The starting design was a nanobody directed at an XRE family transcriptional regulator from Pseudomonadota, and it was modelled resting against the target mainly through CDR2 and CDR3. All structures described here were computed, and every effect on binding is a judgement drawn from the predicted interface rather than a measurement.

The target sequence was: MKNKRRSFGKILRQIRVQSGFTQEALGLESGIDRSYISLIERGESSPTLDTILQLCTALDISLSYLAAKYESEMQQE

The starting nanobody was: QVQLVESGGGLVRTGGSLRLSCAASGSEARNLNMKWYRQAPGLQREWIATIYRKGVVDYASSVEGRFTGSRENEETVYLYLNNLEPEDTAVYYCEVYRVQSGVSYWGQGTQVTVSS

Predicted starting complex, target first:
Amino acid sequence: MKNKRRSFGKILRQIRVQSGFTQEALGLESGIDRSYISLIERGESSPTLDTILQLCTALDISLSYLAAKYESEMQQE
Amino acid sequence: QVQLVESGGGLVRTGGSLRLSCAASGSEARNLNMKWYRQAPGLQREWIATIYRKGVVDYASSVEGRFTGSRENEETVYLYLNNLEPEDTAVYYCEVYRVQSGVSYWGQGTQVTVSS
């Protein structure tokens, strides 16, 4: 549970930074509250599927890309 | 594929203004976060602004308040350069980074020269 959230939060932060987004800008672009993005990235909240899809759209990535990054991160644990 | 073309550079006096544009074309040239950089002679390339897909703009502190970014449409953004100083002399580039492919696309650049 905690390890899974931590791993997801890590890859989300990595992709966000690589995309050139601040948490604030990603929040505005995705429609997701900036503080909720922060909680997700720190592993303190588990996003809904709807939230994940909104984030993928804003980041211009596919869900499969995100899933592959997550699965790769989980294998290191 | 994405191709980027900057335009609108030129020679202006100190205190002058210019409008730069960046036009994206190609099969994947829609709904892109588009970044502006500049490179003065002998210096490293400097990020100056990001214009996000929905039109939000982030600025480097060095240009905030003087430069204004805007999105014209899915393929074209502008950078308005106001109150130009000689230190703003540089080649201005736009860039798109596609996270999923790991590829950066750059334009050829447009020269801005600010004379005293």

Residues are numbered sequentially along each chain, not by an antibody scheme. In CDR2, Y52 lay against target F21, A25 and E29 and hydrogen-bonded to the backbone of target G20. Binder R53 reached the backbone of target T57, K54 engaged target E29, and V56 rested on target L28. In CDR3, Y97 met target Q18, R98 formed a salt bridge with target D60, V99 sat among target Q18, S19, I61 and Y65, and Q100 hydrogen-bonded to target S62. CDR1 contributed N33, against target F21. Mutations were made in the nanobody, each step building on the best design so far, the current lead.

The first step combined L32P and V56T, which made for a better predicted binder. Position 32, in CDR1, had no stable contact with the target as either residue. At position 56, valine had rested only on target L28, whereas threonine also lay against A25 and E29 and hydrogen-bonded to E29 through both side chain and backbone. Threonine keeps the branched shape of valine while adding a hydroxyl, which plausibly suited a leucine and a glutamate lying side by side. Binder R53 also gained a salt bridge to target D60, while V99 lost its packing against target S19 and Y65. The gain could not be assigned to either mutation alone, and both were carried forward.

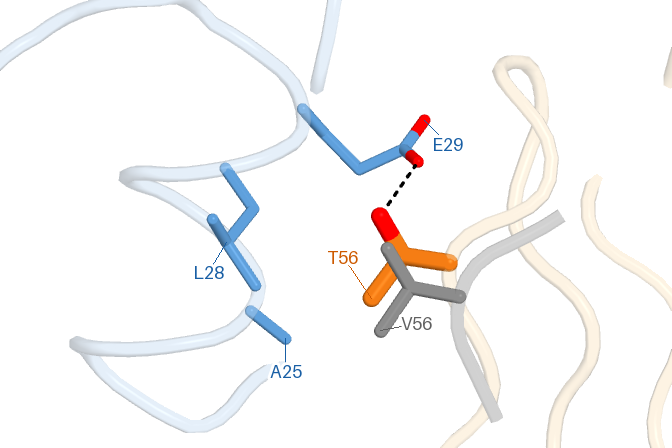
V56T beside target A25, L28 and E29, with the old side chain in gray, the new one in orange and target residues in blue. In every panel, a dashed line is a polar contact in that particular model; the text counts only contacts that most of the models share.

The T56I variant was predicted to bind more weakly than the current lead. Isoleucine touched only target L28, giving up the contact with A25 and the hydrogen bonds to E29. A larger, purely hydrophobic side chain apparently could not replace the hydroxyl, and threonine was retained.

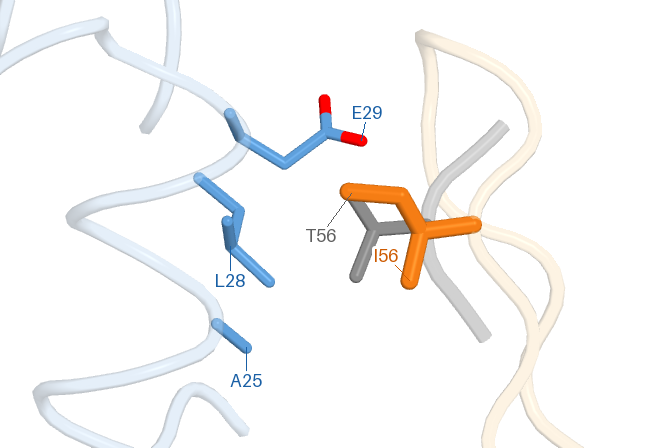
T56I with target A25, L28 and E29.

With V99T, in CDR3, the current lead was roughly matched in predicted binding. Valine had been resting on target Q18; threonine instead hydrogen-bonded to target S19 and lay against I61 and Y65. This partly polar site seemed to accommodate either branched side chain, and the lead kept valine.

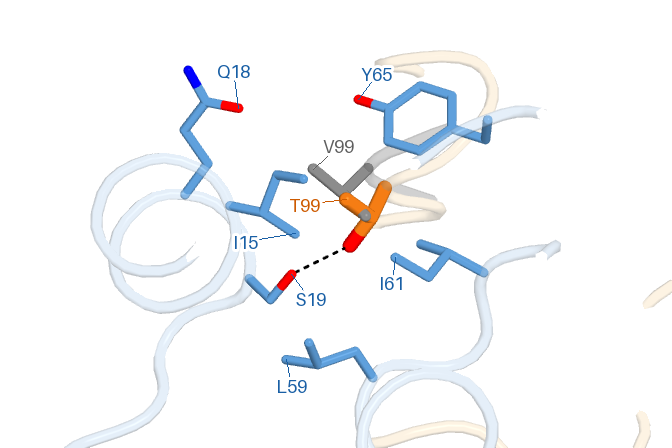
V99T among target I15, Q18, S19, L59, I61 and Y65.

K35G, at the end of CDR1, gave a worse predicted binder and was set aside. Lysine had only grazed target S19 and G20, and glycine made no lasting contact. So small a loss hardly explained the result, although glycine may have loosened the strand supporting the binding loops.

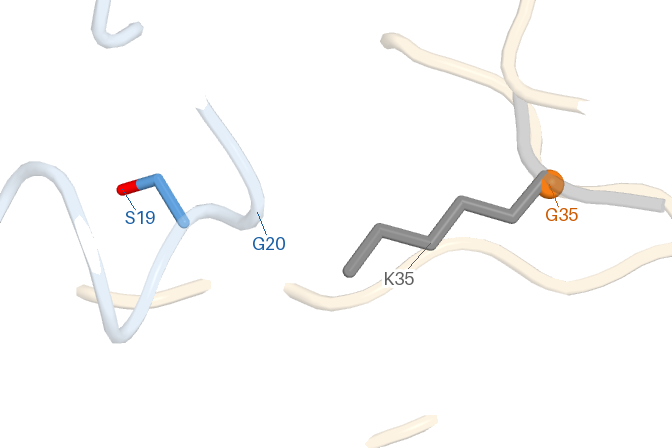
K35G near target S19 and G20.

The variant carrying T56R and R98S was predicted to bind far more weakly than the current lead. The complex could no longer be modelled reliably, so no new contacts could be read. In the lead, T56 had fitted against target A25, L28 and E29, while R98 lightly touched target D60. Arginine may have been too bulky for the first site, or serine may have removed a useful charge near the second. Neither mutation was kept.

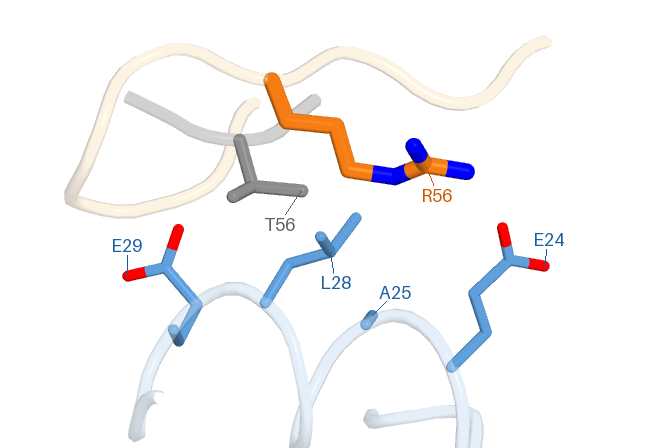
T56R with target E24, A25, L28 and E29.

D58Y together with R98K left the current lead about equalled in predicted binding. Binder D58, in CDR2, had brushed target T22 and A25, whereas the longer tyrosine lay on A25 and hydrogen-bonded to target E24. Lysine at 98 turned a marginal contact with target D60 into a salt bridge. However, binder T56 lost its contact with target L28, which may have offset these additions, and the lead stood.

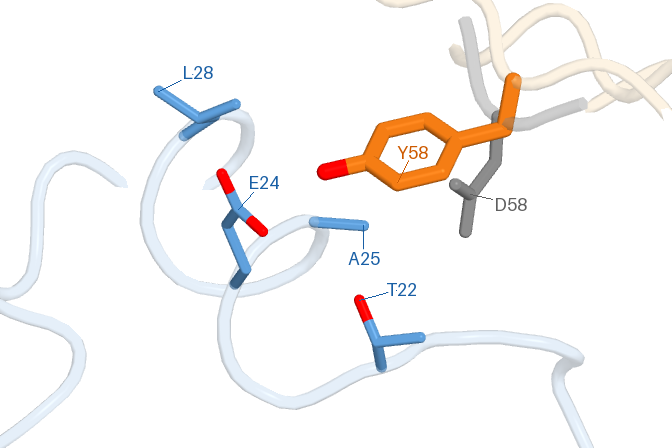
D58Y with target T22, E24, A25 and L28.

E28D, in the binder's CDR1, left predicted binding essentially unchanged. Neither acid made a persistent contact with the target, so shortening the side chain had little to alter. The mutation was not adopted.

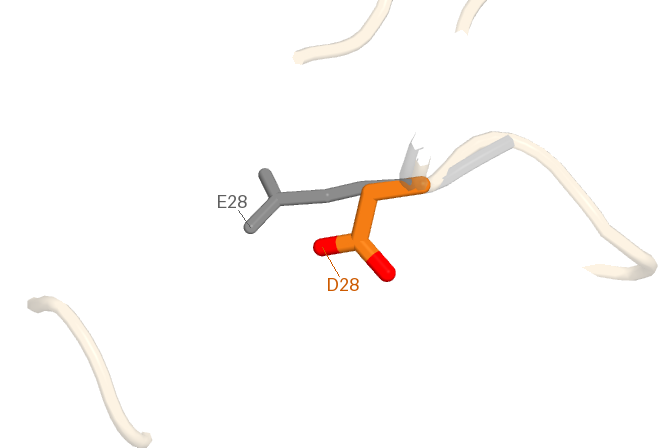
E28D, with no target residue close enough to be drawn.

The T56D and R98S variant was expected to bind far more weakly than the current lead. No trustworthy arrangement of the complex emerged to compare with the contacts of T56 and R98. Aspartate would have put a negative charge beside target E29, where threonine had been a hydrogen-bond partner. Yet R98S was common to both steps that behaved this way, with opposite charges at 56, so losing the positive charge near target D60 was also a plausible cause. It was never tested alone, and the pair was discarded.

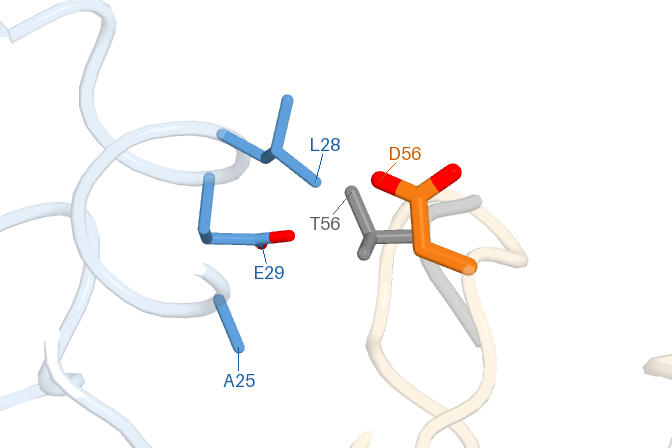
T56D with target A25, L28 and E29.

Against the combination of G55Y and V99G, the current lead remained the better predicted binder. Tyrosine at 55, in CDR2, only skimmed target E29, as glycine had. Glycine at 99 gave up the packing on target Q18 for faint contacts with S19, L59, D60, I61 and Y65. Binder Y97 gained contact with target S19 and Q100 a backbone hydrogen bond with target D60, but T56 slipped off target L28. The cost may have come from emptying the site at 99 or from constraining the CDR2 turn.

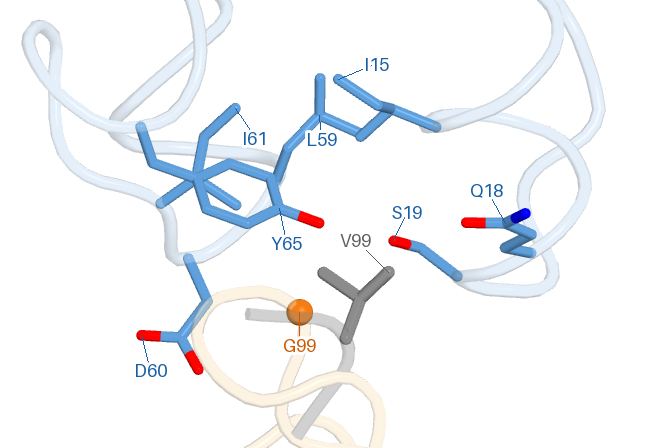
V99G among target I15, Q18, S19, L59, D60, I61 and Y65.

G55D with V99S made for a worse predicted binder and was not retained. Aspartate at 55 stayed at the fringe of target E29, bringing like charges near each other. Serine at 99 exchanged packing on target Q18 for a hydrogen bond to S19 and a backbone hydrogen bond to Y65. Once more, binder Y97 picked up target S19 and T56 lost target L28. Since threonine at 99 had also bonded to S19 and been tolerated, the missing methyl group or the change at 55 was the likelier cause.

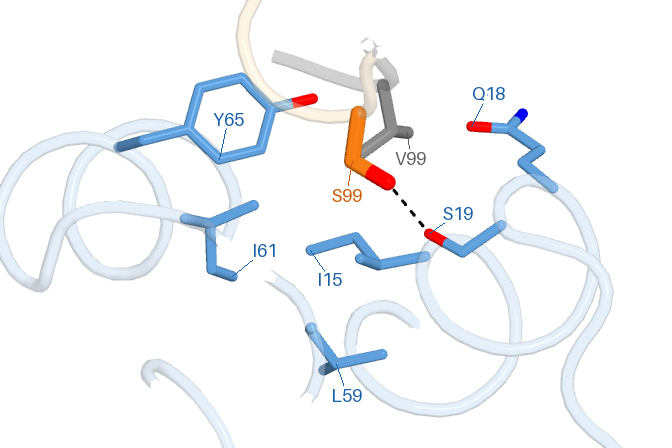
V99S among target I15, Q18, S19, L59, I61 and Y65.

The R53Y and G55N variant was predicted to bind less tightly than the current lead, which was kept. Tyrosine at 53 preserved the backbone hydrogen bond to target E29 but lost the arginine's packing and salt bridge with target D60. Asparagine at 55 added nothing to the glancing contact with E29. The lost charge pair offered a ready explanation, but every replacement of G55 had now appeared in a weaker predicted binder, so the turn may also have depended on glycine's flexibility.

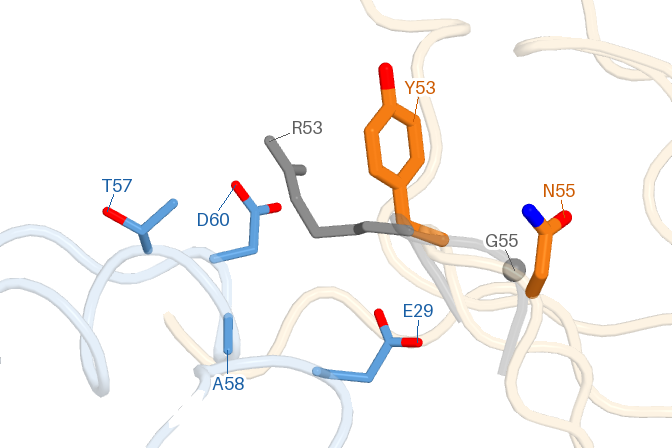
R53Y and G55N with target E29, T57, A58 and D60.

When T56K was paired with Y97N, the current lead again stayed ahead in predicted binding. Lysine lay along target A25 and L28 but, despite its complementary charge, did not reproduce threonine's hydrogen bonds to E29. Asparagine at 97 only just reached target Q18, against which the tyrosine had rested. Binder V99 regained target S19, while R53 lost its salt bridge to target D60. Either shortfall, at 56 or at 97, could have accounted for the outcome.

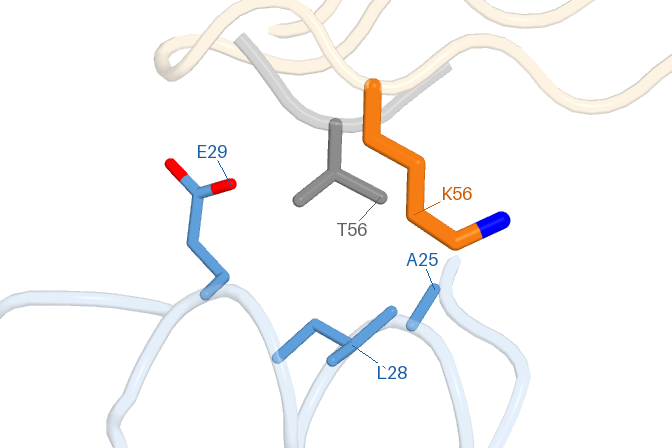
T56K with target A25, L28 and E29.

T56S alone yielded a worse predicted binder, and threonine stayed. Serine preserved the hydrogen bonds to target E29 but no longer nestled against A25, L28 and E29. This complemented T56I, which had kept some packing and lost the hydrogen bonds. Together they suggested that the site needed both the hydroxyl and the methyl group of threonine.

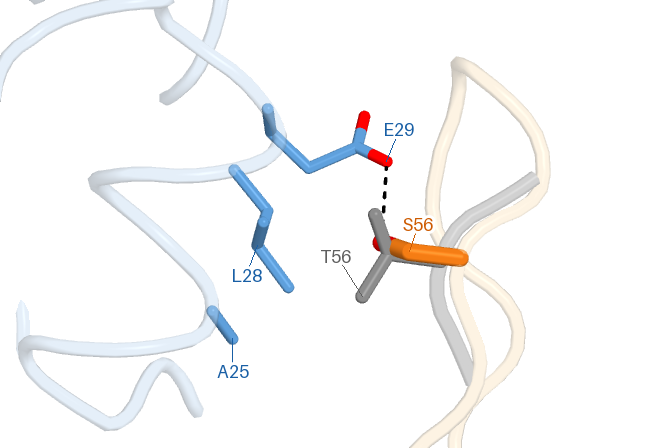
T56S with target A25, L28 and E29.

The variant with D58T and S101L was predicted to bind more tightly than the current lead. Threonine at 58 lightly touched target A25, where aspartate had grazed both T22 and A25, and position 101, in CDR3, had no stable target contact before or after. The contacts therefore did not explain the gain. Removing a negative charge near target E24 and E29 may have helped, as may an effect of leucine on the loop. Both mutations entered the lead.

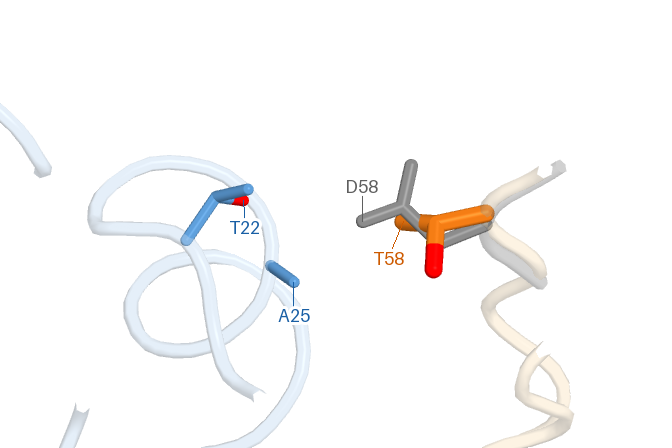
D58T near target T22 and A25.

With N33S and K54S together, the current lead remained the stronger binder in prediction and was retained. Serine at 33 only brushed target F21, against which asparagine had rested. Serine at 54 still hydrogen-bonded to target E29 but lacked the lysine's packing against it. The disturbance spread along CDR2: R53 lost its hydrogen bond to the backbone of target T57, and T56 lost its backbone hydrogen bond and packing with target E29.

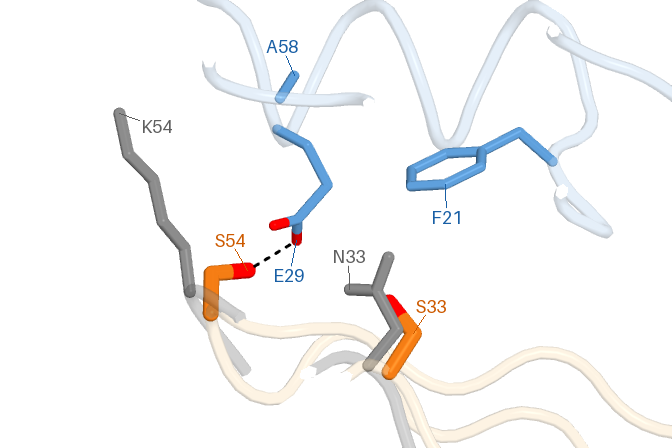
K54S and N33S with target F21, E29 and A58.

N33S on its own made for a better predicted binder and was carried forward. Contact with target F21 again became marginal, and binder K54 lost its hydrogen bond to the backbone of target E29, so the contacts did not account for the improvement; perhaps the smaller residue eased crowding. The comparison did point to K54S as the liability in the preceding pair, probably because the long, positive lysine helped seat CDR2 against E29.

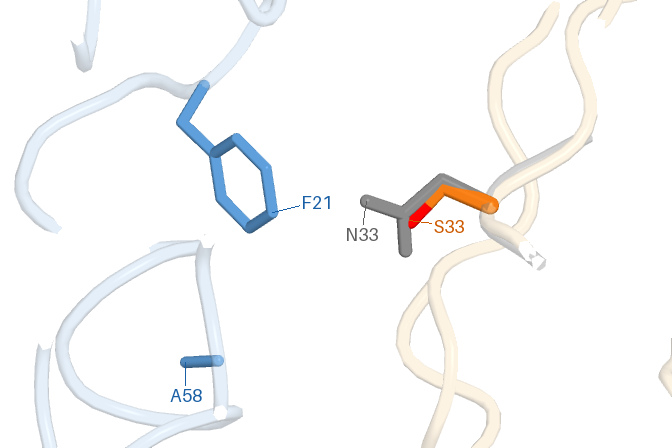
N33S with target F21 and A58.

The best design overall thus carried L32P, N33S, V56T, D58T and S101L. Its interface was modelled with confidence, and it was predicted to bind far better than the starting nanobody.

Its sequence was: QVQLVESGGGLVRTGGSLRLSCAASGSEARNPSMKWYRQAPGLQREWIATIYRKGTVTYASSVEGRFTGSRENEETVYLYLNNLEPEDTAVYYCEVYRVQLGVSYWGQGTQVTVSS

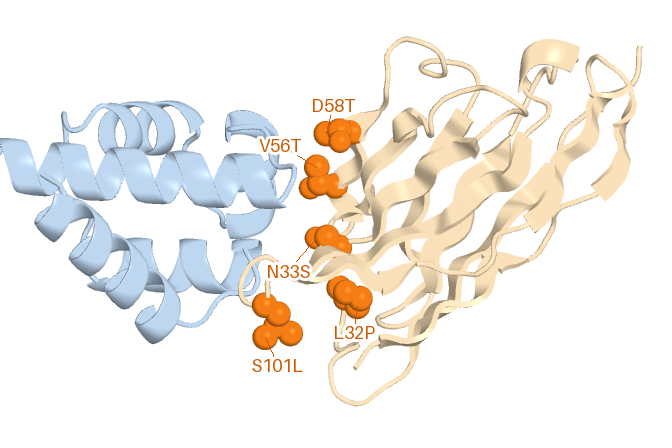
The final complex, with the target in pale blue, the binder in pale orange and side chains that differ from the start as orange spheres.

Taken together, the predictions favored a binder anchored by CDR2 on the helix bearing target A25, L28 and E29. The clearest preference was for threonine at binder position 56, supplying compact packing and a hydroxyl for E29. Lysine was favored at 54, beside the same glutamate, and serine over asparagine at 33. Target D60 appeared to call for positive partners, with arginine at 53 and arginine or lysine at 98, although these positions were only changed in pairs. Binder Y52, over target G20 and F21, and Q100, at target I61, S62 and Y65, also carried the interface but were never varied, while Y97 covered target Q18. Position 99 accepted either valine or threonine. The predictions argued against isoleucine or serine at 56 and glycine at 35 and, less certainly, against charged residues at 56, replacing G55, shrinking 97 or 99, or removing the positive charges facing target D60.